Interviewer: The target is TusB, a sulfurtransferase complex subunit from Oceanospirillales. Its site mixes greasy and charged side chains, so how does a nanobody cover the first kind without stranding the second away from water?

The target sequence: MTTLHLILASSASGIAALPELTAPGDAILLASDGCYLFPEIPDSVPCYVLSQDAAVRGLSYPQDVRLIQDEEWLNLTLSFDNQVSWL

The starting nanobody, numbered sequentially rather than by an antibody scheme: QVQLVESGGGLVQAGGSLRLSCAASGSISGIFLMGWYRQAPGKQRELVAAIFSDGRAYYADSVKGRFTISRDNAKNTVYLQMNSLKPGDTAVYYCNLLQRIRGNLYLYWGQGTQVTVSS

Computed backbone of the complex, before any changes:
Amino acid sequence: MTTLHLILASSASGIAALPELTAPGDAILLASDGCYLFPEIPDSVPCYVLSQDAAVRGLSYPQDVRLIQDEEWLNLTLSFDNQVSWL
Amino acid sequence: QVQLVESGGGLVQAGGSLRLSCAASGSISGIFLMGWYRQAPGKQRELVAAIFSDGRAYYADSVKGRFTISRDNAKNTVYLQMNSLKPGDTAVYYCNLLQRIRGNLYLYWGQGTQVTVSS
């Protein structure tokens, strides 16, 4: 079972359990204020970011982080068995 | 704020059909995506089907060909037509939607509706 973790939380405390609940084959997607939480994300799984959300916040990321459009997000979601939202 | 109201769940024999409805009300501008998830006892919640505001629909492999998602934009309502139901489809079905306002996403969930498929 693989999970896409959608990070919407506005503070690190909202994702404190993320390292414990992330398994091999999972991925992280940053959206909204979750875009600020990149430093708190485990580096053991792929990280994606919604490009519009990052752009309006003036945020940049290392080259191994993939910026994606909203349309690509639906395709990404369907490649995983589950989605869990972190608020 | 957005409210979601699901209906249409129930008990049905294997091979039967059910149609789920989910009506959105409140501050409904910017609805980007509506969908159905399900959660069986002892399992994690999983995506079943989703539909974009432009009508593109996506399905989990386990339901493809049996389930159809559709949307009535005038009523802000999403439907899930479930045909050829199997006992493995037994779960609580949740409607959700994602509202995009500029660079923000807001996620809303319904209360859930029970679907039980007897063998």
């Amino acid at each position: 079972m693989t999970t896409l973790h959608l990070i919407l939380a506005s503070s690190a405390s909202g994702i404190a359990a993320l390292p414990e609940l992330t398994a091999p084959g999972d991925a992280i997607l940053l959206a909204s204020d979750g875009c600020y939480l990149f430093p708190e994300i485990p580096d053991s799984v792929p990280c994606y970011v919604l490009s519009q959300d990052a752009a309006v916040r003036g945020l940049s990321y290392p080259q191994d982080v993939r910026l994606i459009q909203d349309e690509e997000w639906l395709n990404l979601t369907l490649s995983f068995d589950n989605q869990v939202s972190w608020l | 704020q957005v409210q979601l109201v699901e209906s249409g769940g129930g008990l049905v024999q294997a091979g039967g059909s059910l149609r789920l409805s989910c009506a959105a009300s409140g501050s409904i501008s910017g609805i980007f995506l509506m969908g159905w998830y399900r959660q069986a006892p002892g399992k994690q919640r999983e995506l079943v089907a989703a539909i974009f505001s432009d009508g593109r629909a996506y399905y989990a492999d386990s339901v493809k060909g049996r389930f159809t998602i559709s949307r009535d934009n005038a009523k802000n309502t999403v439907y899930l037509q479930m045909n050829s139901l199997k006992p493995g489809d037994t779960a609580v079905y949740y409607c959700n939607l994602l509202q995009r306002i500029r660079g923000n996403l807001y996620l809303y969930w319904g209360q859930g509706t029970q679907v039980t498929v007897s063998s």

Designer: Each step tests substitutions against the parent, the best design so far. All structures and binding effects here are model predictions, and experiments might disagree.

Interviewer: Does A50->F/Y58->W/G103->T make the binder stickier?

Designer: No, it is predicted to be about equally sticky, so the parent stays. In CDR2, position 50 moves from target L74 to T77, while 58 keeps target L78 and trades L74 and N75 for D81. In CDR3, T103 retains a backbone hydrogen bond to target R57 and adds packing against Q52 and V56. Binder L47 loses its packing, so gains and losses may cancel.

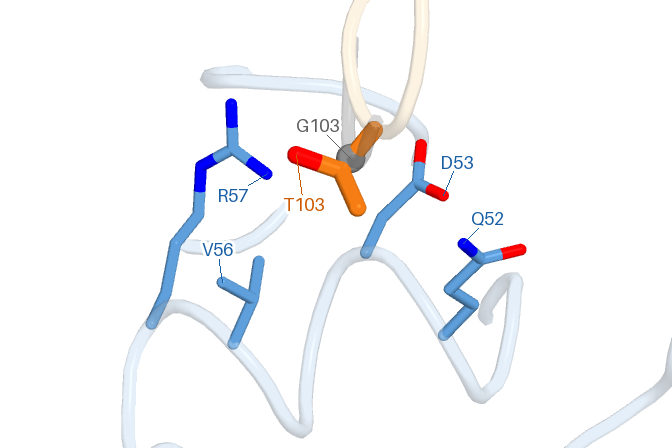
G103->T near target Q52, V56 and R57, with the old side chain gray, the new orange and target residues blue. These views use one predicted model apiece and draw its polar contacts as dashes; the discussion ignores those that don't recur across predictions.

Interviewer: Rate Y58->F/R100->D/L105->Y as positive, negative or null for affinity.

Designer: Negative, most likely, and no reliable binding pose is predicted. In the parent's CDR3, R100 forms salt bridges with target D53 and D70, and L105 rests against target L50 and W73. Aspartate could repel those acids, but the three effects cannot be separated.

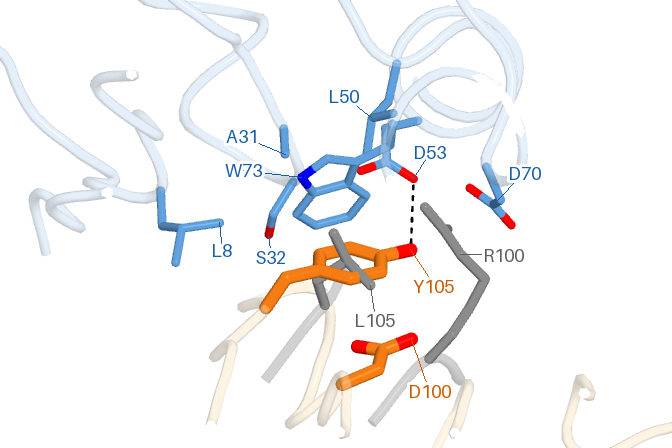
L105->Y and R100->D beside target L50, D53, D70 and W73.

Interviewer: Does F32->L/R100->S/L105->I give the target a stronger partner?

Designer: No, a weaker one is predicted, with its placement uncertain. Serine cannot replace the arginine's charge, isoleucine reshapes position 105, and CDR1 loses the ring that lay against target D70 and W73. Any of these could contribute.

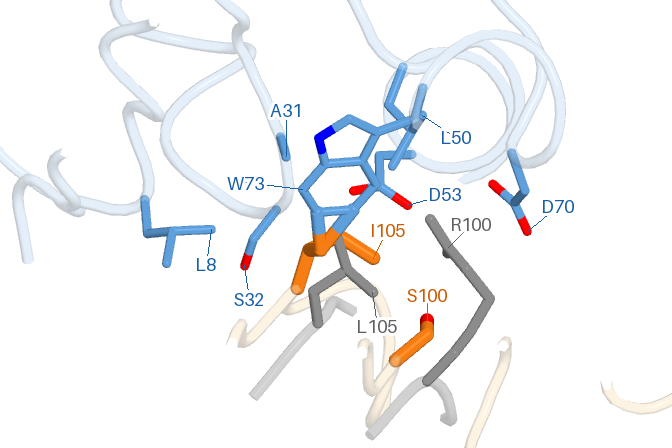
L105->I and R100->S beside target L50, D53, D70 and W73.

Interviewer: After Y58->K, does binding go down?

Designer: No, predicted binding rises sharply, and this becomes the parent. The tyrosine lay along target helix residues L74, N75 and L78. Lysine instead hydrogen-bonds to the backbone of target T77 and F80 and touches D81. Its flexible, positive tip plausibly suits those carbonyl oxygens. The whole binder also shifts, bringing its F32 against target L74 and its F52 against target T77, so the benefit may be distributed.

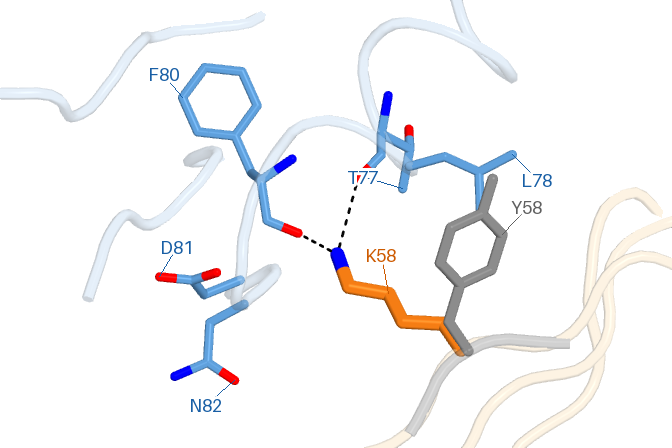
Y58->K near target T77, F80 and D81, with the old binder superposed on the new pose.

Interviewer: Does R56->N make it stickier?

Designer: No, far less sticky in the prediction. In this parent, R56 of CDR2 hydrogen-bonds to target N75 and leans on L78. Asparagine, probably too short, holds no lasting contact, and binder K58 also loses its bond to the target T77 backbone.

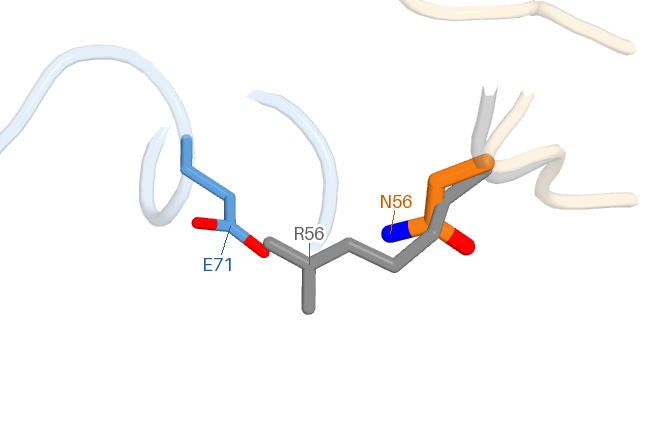
R56->N with target E71, the old binder superposed on the new pose.

Interviewer: How do you rate K58->M/R100->H/G103->R for affinity?

Designer: Strongly negative, as computed, with no dependable pose. Methionine cannot donate lysine's hydrogen bonds, histidine is a short, mostly neutral partner for target D53 and D70, and arginine adds bulk where the binder's backbone meets target Q52 and R57. Each is a possible cause.

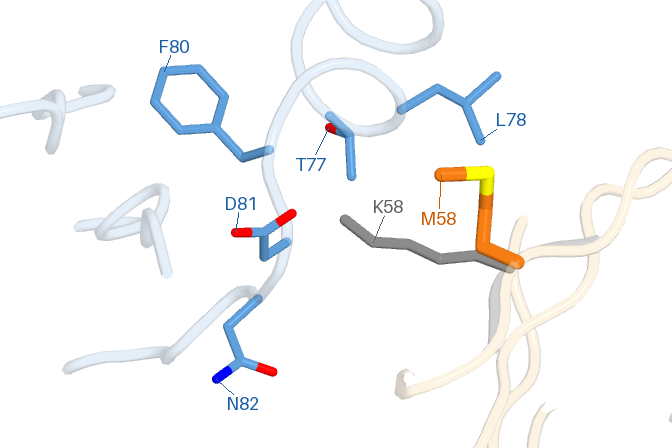
K58->M near target T77, F80 and D81, overlaid on the parent's pose.

Interviewer: Does R100->V alone make a stronger partner?

Designer: No, a much weaker one is expected, and its position on the target is unresolved. Short, nonpolar valine cannot form the salt bridges to target D53 and D70. This single substitution shows that the arginine itself matters to the prediction.

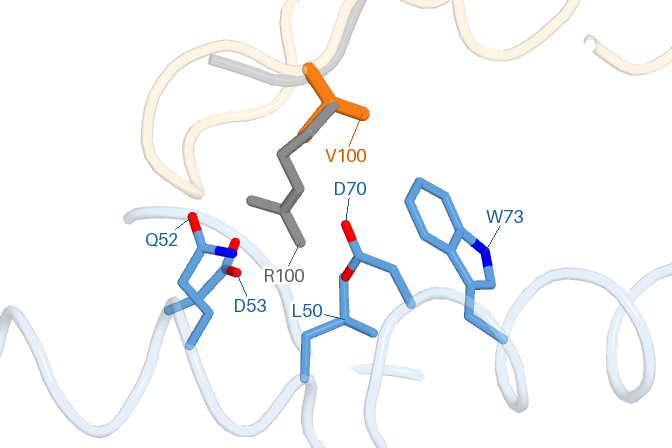
R100->V near target D53 and D70, overlaid on the parent's pose.

Interviewer: And with R100->M, does binding drop?

Designer: Yes, modelled binding drops steeply, again without a trustworthy pose. Methionine keeps much of arginine's length and flexibility, which suggests that the target's acid pair needs the charged, hydrogen-bonding tip.

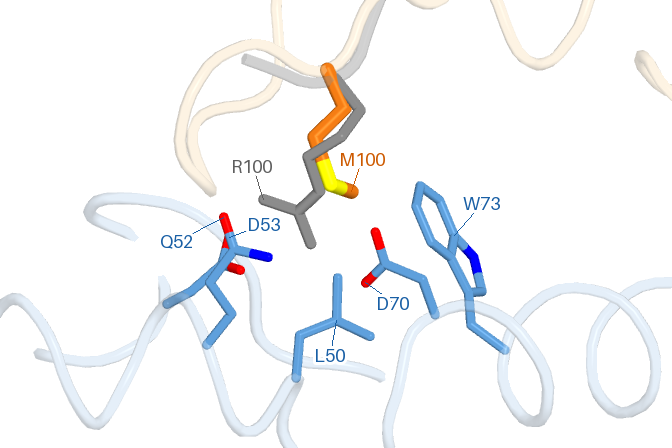
R100->M near target D53 and D70, overlaid on the parent's pose.

Interviewer: Is the binder stickier with G103->R?

Designer: No, it is predicted to be much less sticky. Glycine's backbone bonds to target Q52 and R57. Arginine keeps the R57 bond and touches target V56, but the Q52 bond goes, and binder L105 leaves target L6. The loop may accommodate this long cation poorly, although the smaller threonine was tolerated in an earlier combination.

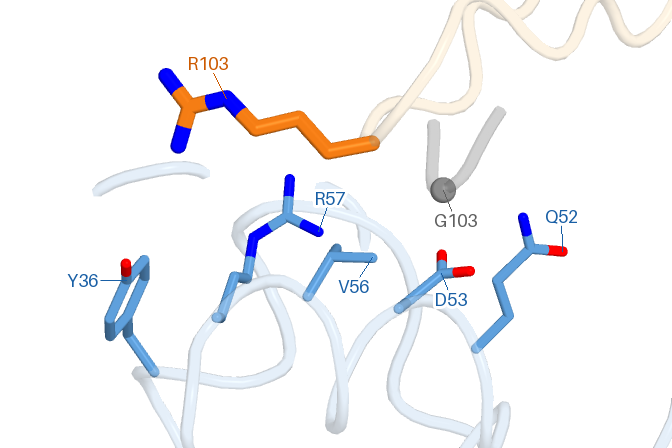
G103->R beside target Q52, V56 and R57.

Interviewer: Is L105->G positive, negative or null?

Designer: Strongly negative for predicted affinity, with no settled pose. The leucine nestles among target L6, L8, A31 and W73 while its backbone bonds to S32. Glycine presumably leaves that hydrophobic patch uncovered and loosens CDR3.

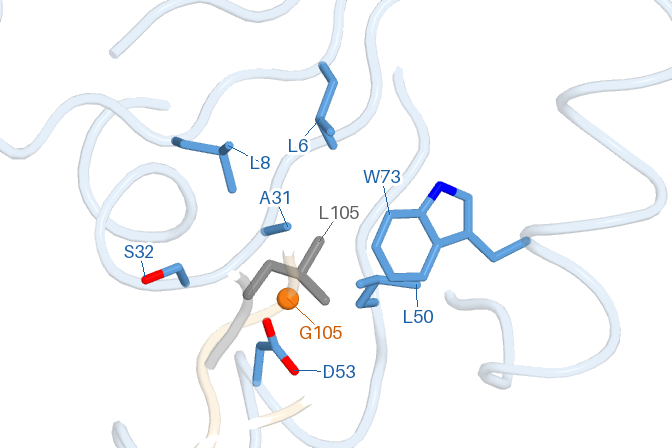
L105->G among target L6, L8, A31, S32 and W73.

Interviewer: Does K58->T/L98->W/N104->R give the target a stronger partner?

Designer: No, an equivalent one by prediction, so it is not carried forward. In a shifted pose, W98 of CDR3 adds target L8 to the leucine's contacts with L6 and W73. Binder position 104 exchanges a hydrogen bond to target R57 for a salt bridge with D33, though close to R57's positive charge. T58 touches target L74 but lacks lysine's bonds to the backbone, possibly offsetting any gain.

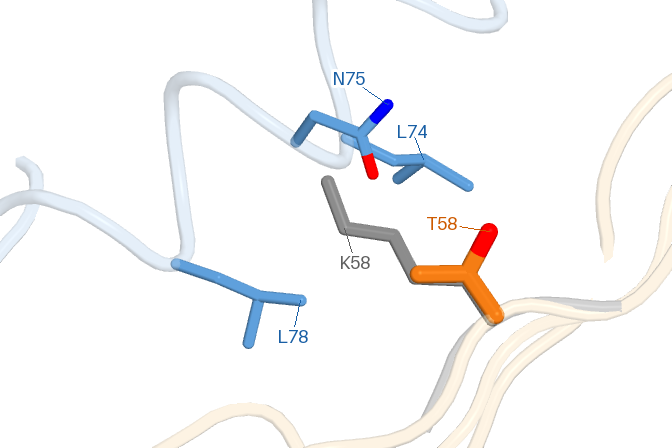
K58->T near target L74, N75 and L78, with the old binder superposed on the new pose.

Interviewer: Does binding fall after R56->M?

Designer: Yes, computed binding falls. Methionine keeps neither the hydrogen bond to target N75 nor the packing against L78, so length alone seems insufficient. The binder also moves, and its F32 comes away from target W73 and L74.

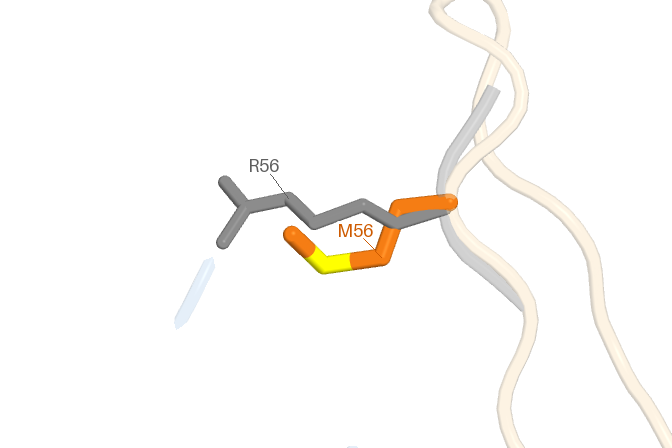
R56->M, with the old binder superposed on the new pose and no target residue near enough to draw.

Interviewer: Does L33->F/R100->N/L105->E make it stickier?

Designer: No, far less sticky in the model, which cannot place it reliably. Binder L33 only grazed target Q83. Likelier causes are the lost charge at 100 and a carboxylate facing the target's hydrophobic patch, though neither is isolated here.

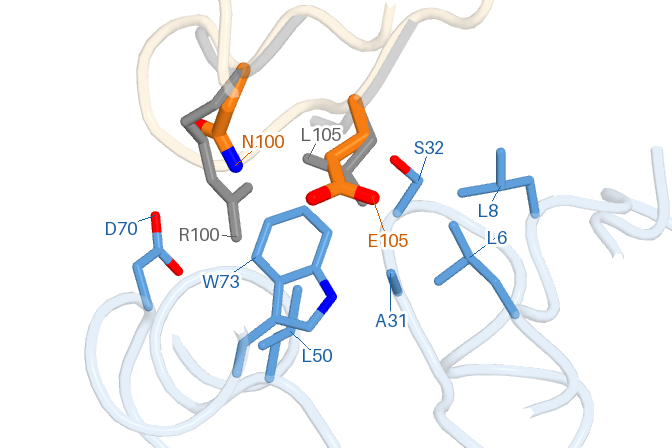
L105->E and R100->N near target L6, L8, D70 and W73, overlaid on the parent's pose.

Interviewer: What is your rating for F32->Y/R100->G/L105->Y?

Designer: Strongly negative for expected affinity, and no clear pose emerges. Glycine removes the salt-bridging side chain, which could suffice to explain it. The tyrosines replace two binder residues that pack against target W73, but their own effects remain hidden.

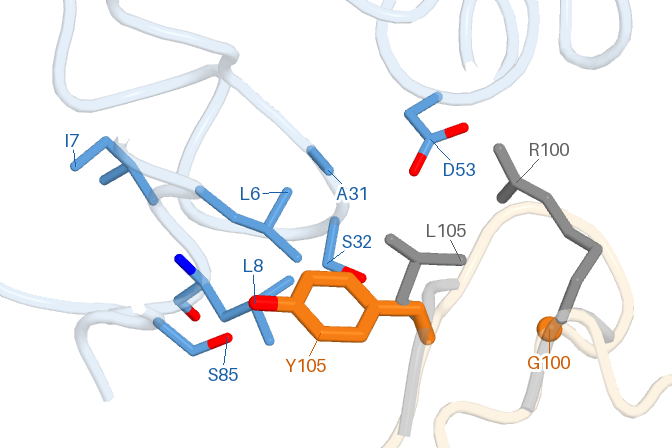
L105->Y and R100->G near target L6, L8, S32 and D53, overlaid on the parent's pose.

Interviewer: Does K58->I make a stronger partner?

Designer: No, a weaker one is predicted. Isoleucine reaches target L78, but its side chain cannot hydrogen-bond to the target backbone, and binder F52 and R56 both lose their own contact with L78. Hydrophobic packing appears a poor exchange for lysine's polar bonds.

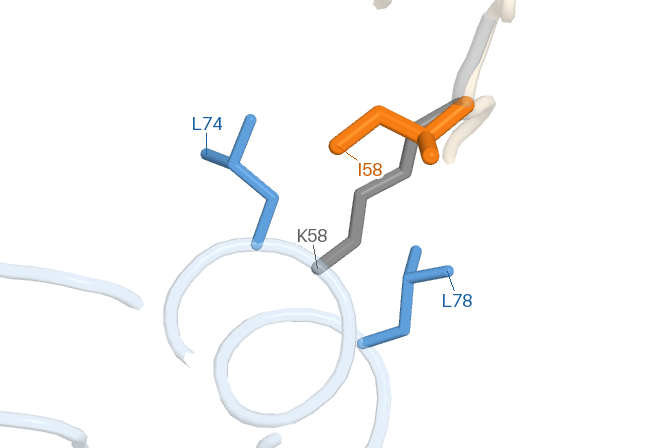
K58->I near target L74 and L78, with the old binder superposed on the new pose.

Interviewer: After L105->M, does binding go down?

Designer: Yes, predicted binding goes down. Methionine keeps the backbone bond to target S32 and the contact with W73, but loses L6, L8 and A31. Binder K58 also loses its bond to target T77. Branched leucine seems to fit this parent's pose better.

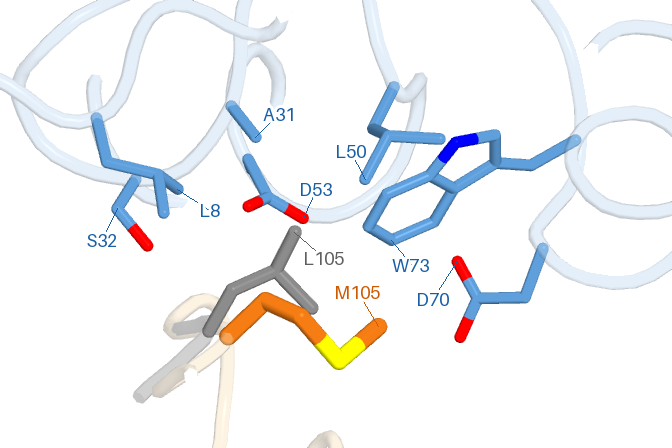
L105->M among target L8, A31, S32 and W73.

Interviewer: Does L98->W/N104->R/L107->E make the binder stickier?

Designer: Yes, much stickier by prediction, and it becomes the parent. W98 spreads across target L6, L8 and W73, and R104 again pairs with target D33 despite nearby R57. Binder position 107 gives up packing against target L87 and merely brushes S85, so its contacts explain little. The pose shifts, with binder L33 meeting target L74.

The earlier step containing W98 and R104 came out level, but it had T58 and L107. Keeping lysine, adding glutamate or both could make the difference, so no single substitution earns the credit.

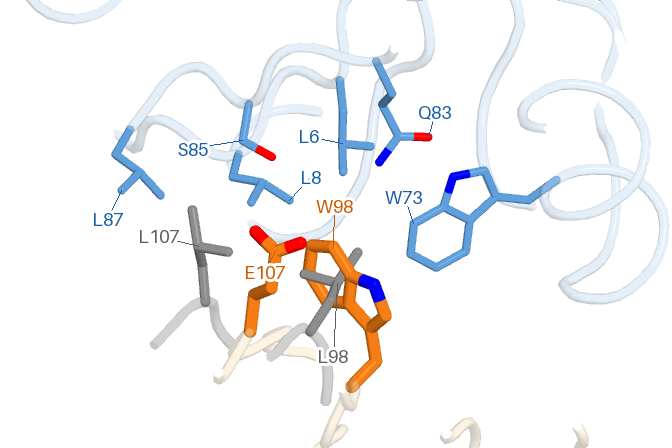
L98->W and L107->E beside target L6, L8, W73, S85 and L87.

Interviewer: On this parent, how does L105->M rate?

Designer: Null, most likely, for predicted affinity, so leucine stays. Methionine keeps target S32 and W73 while trading L8 for L50. Binder W98 also covers target L8, which might explain why a previously costly substitution is now tolerated.

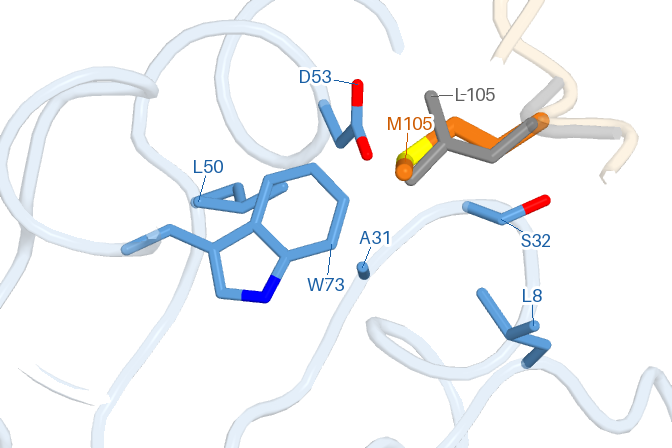
L105->M among target L8, S32, L50 and W73.

Interviewer: Does R56->A give the target a stronger partner?

Designer: No, an equivalent one is predicted, and arginine stays. Here R56 forms a salt bridge with target E71, whereas alanine makes no persistent contact. Binder K58 also pairs with E71 in this parent, perhaps making the arginine more dispensable than before.

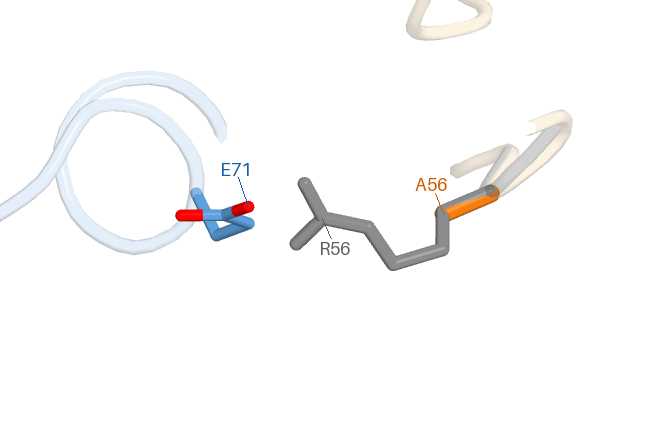
R56->A beside target E71.

Interviewer: Which design is best overall?

Designer: The one carrying Y58->K/L98->W/N104->R/L107->E. It is predicted to bind far better than the start, with a confidently modelled interface.

Its sequence: QVQLVESGGGLVQAGGSLRLSCAASGSISGIFLMGWYRQAPGKQRELVAAIFSDGRAKYADSVKGRFTISRDNAKNTVYLQMNSLKPGDTAVYYCNLWQRIRGRLYEYWGQGTQVTVSS

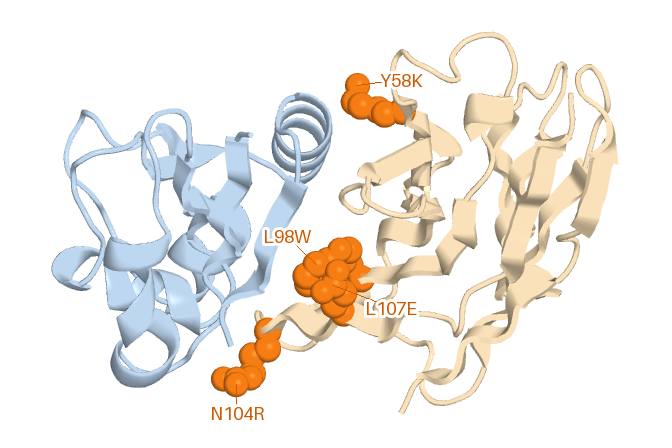
The final complex, with the target pale blue, the binder pale orange and the side chains of Y58->K/L98->W/N104->R/L107->E as orange spheres.

Interviewer: What does this target want from a binder?

Designer: The predictions favor hydrophobic packing flanked by well-placed positive charges. On the binder, they favor arginine at 100, facing target D53 and D70, and lysine at 58, which ends up bonding to target E71 and N75. Binder L105 and W98 cover the patch around target L8 and W73, while binder F32 and F52 lie along the helix bearing target D70 and L74. W98, R104 facing target D33, and E107 are supported only as a group.

They argue against removing the charge at binder position 100, stripping the side chain from 105, or putting arginine at 103 or isoleucine at 58. Arginine at 56 and leucine over methionine at 105 are favored in one parent, yet both positions tolerate a change in the next, so recheck such preferences whenever the pose moves.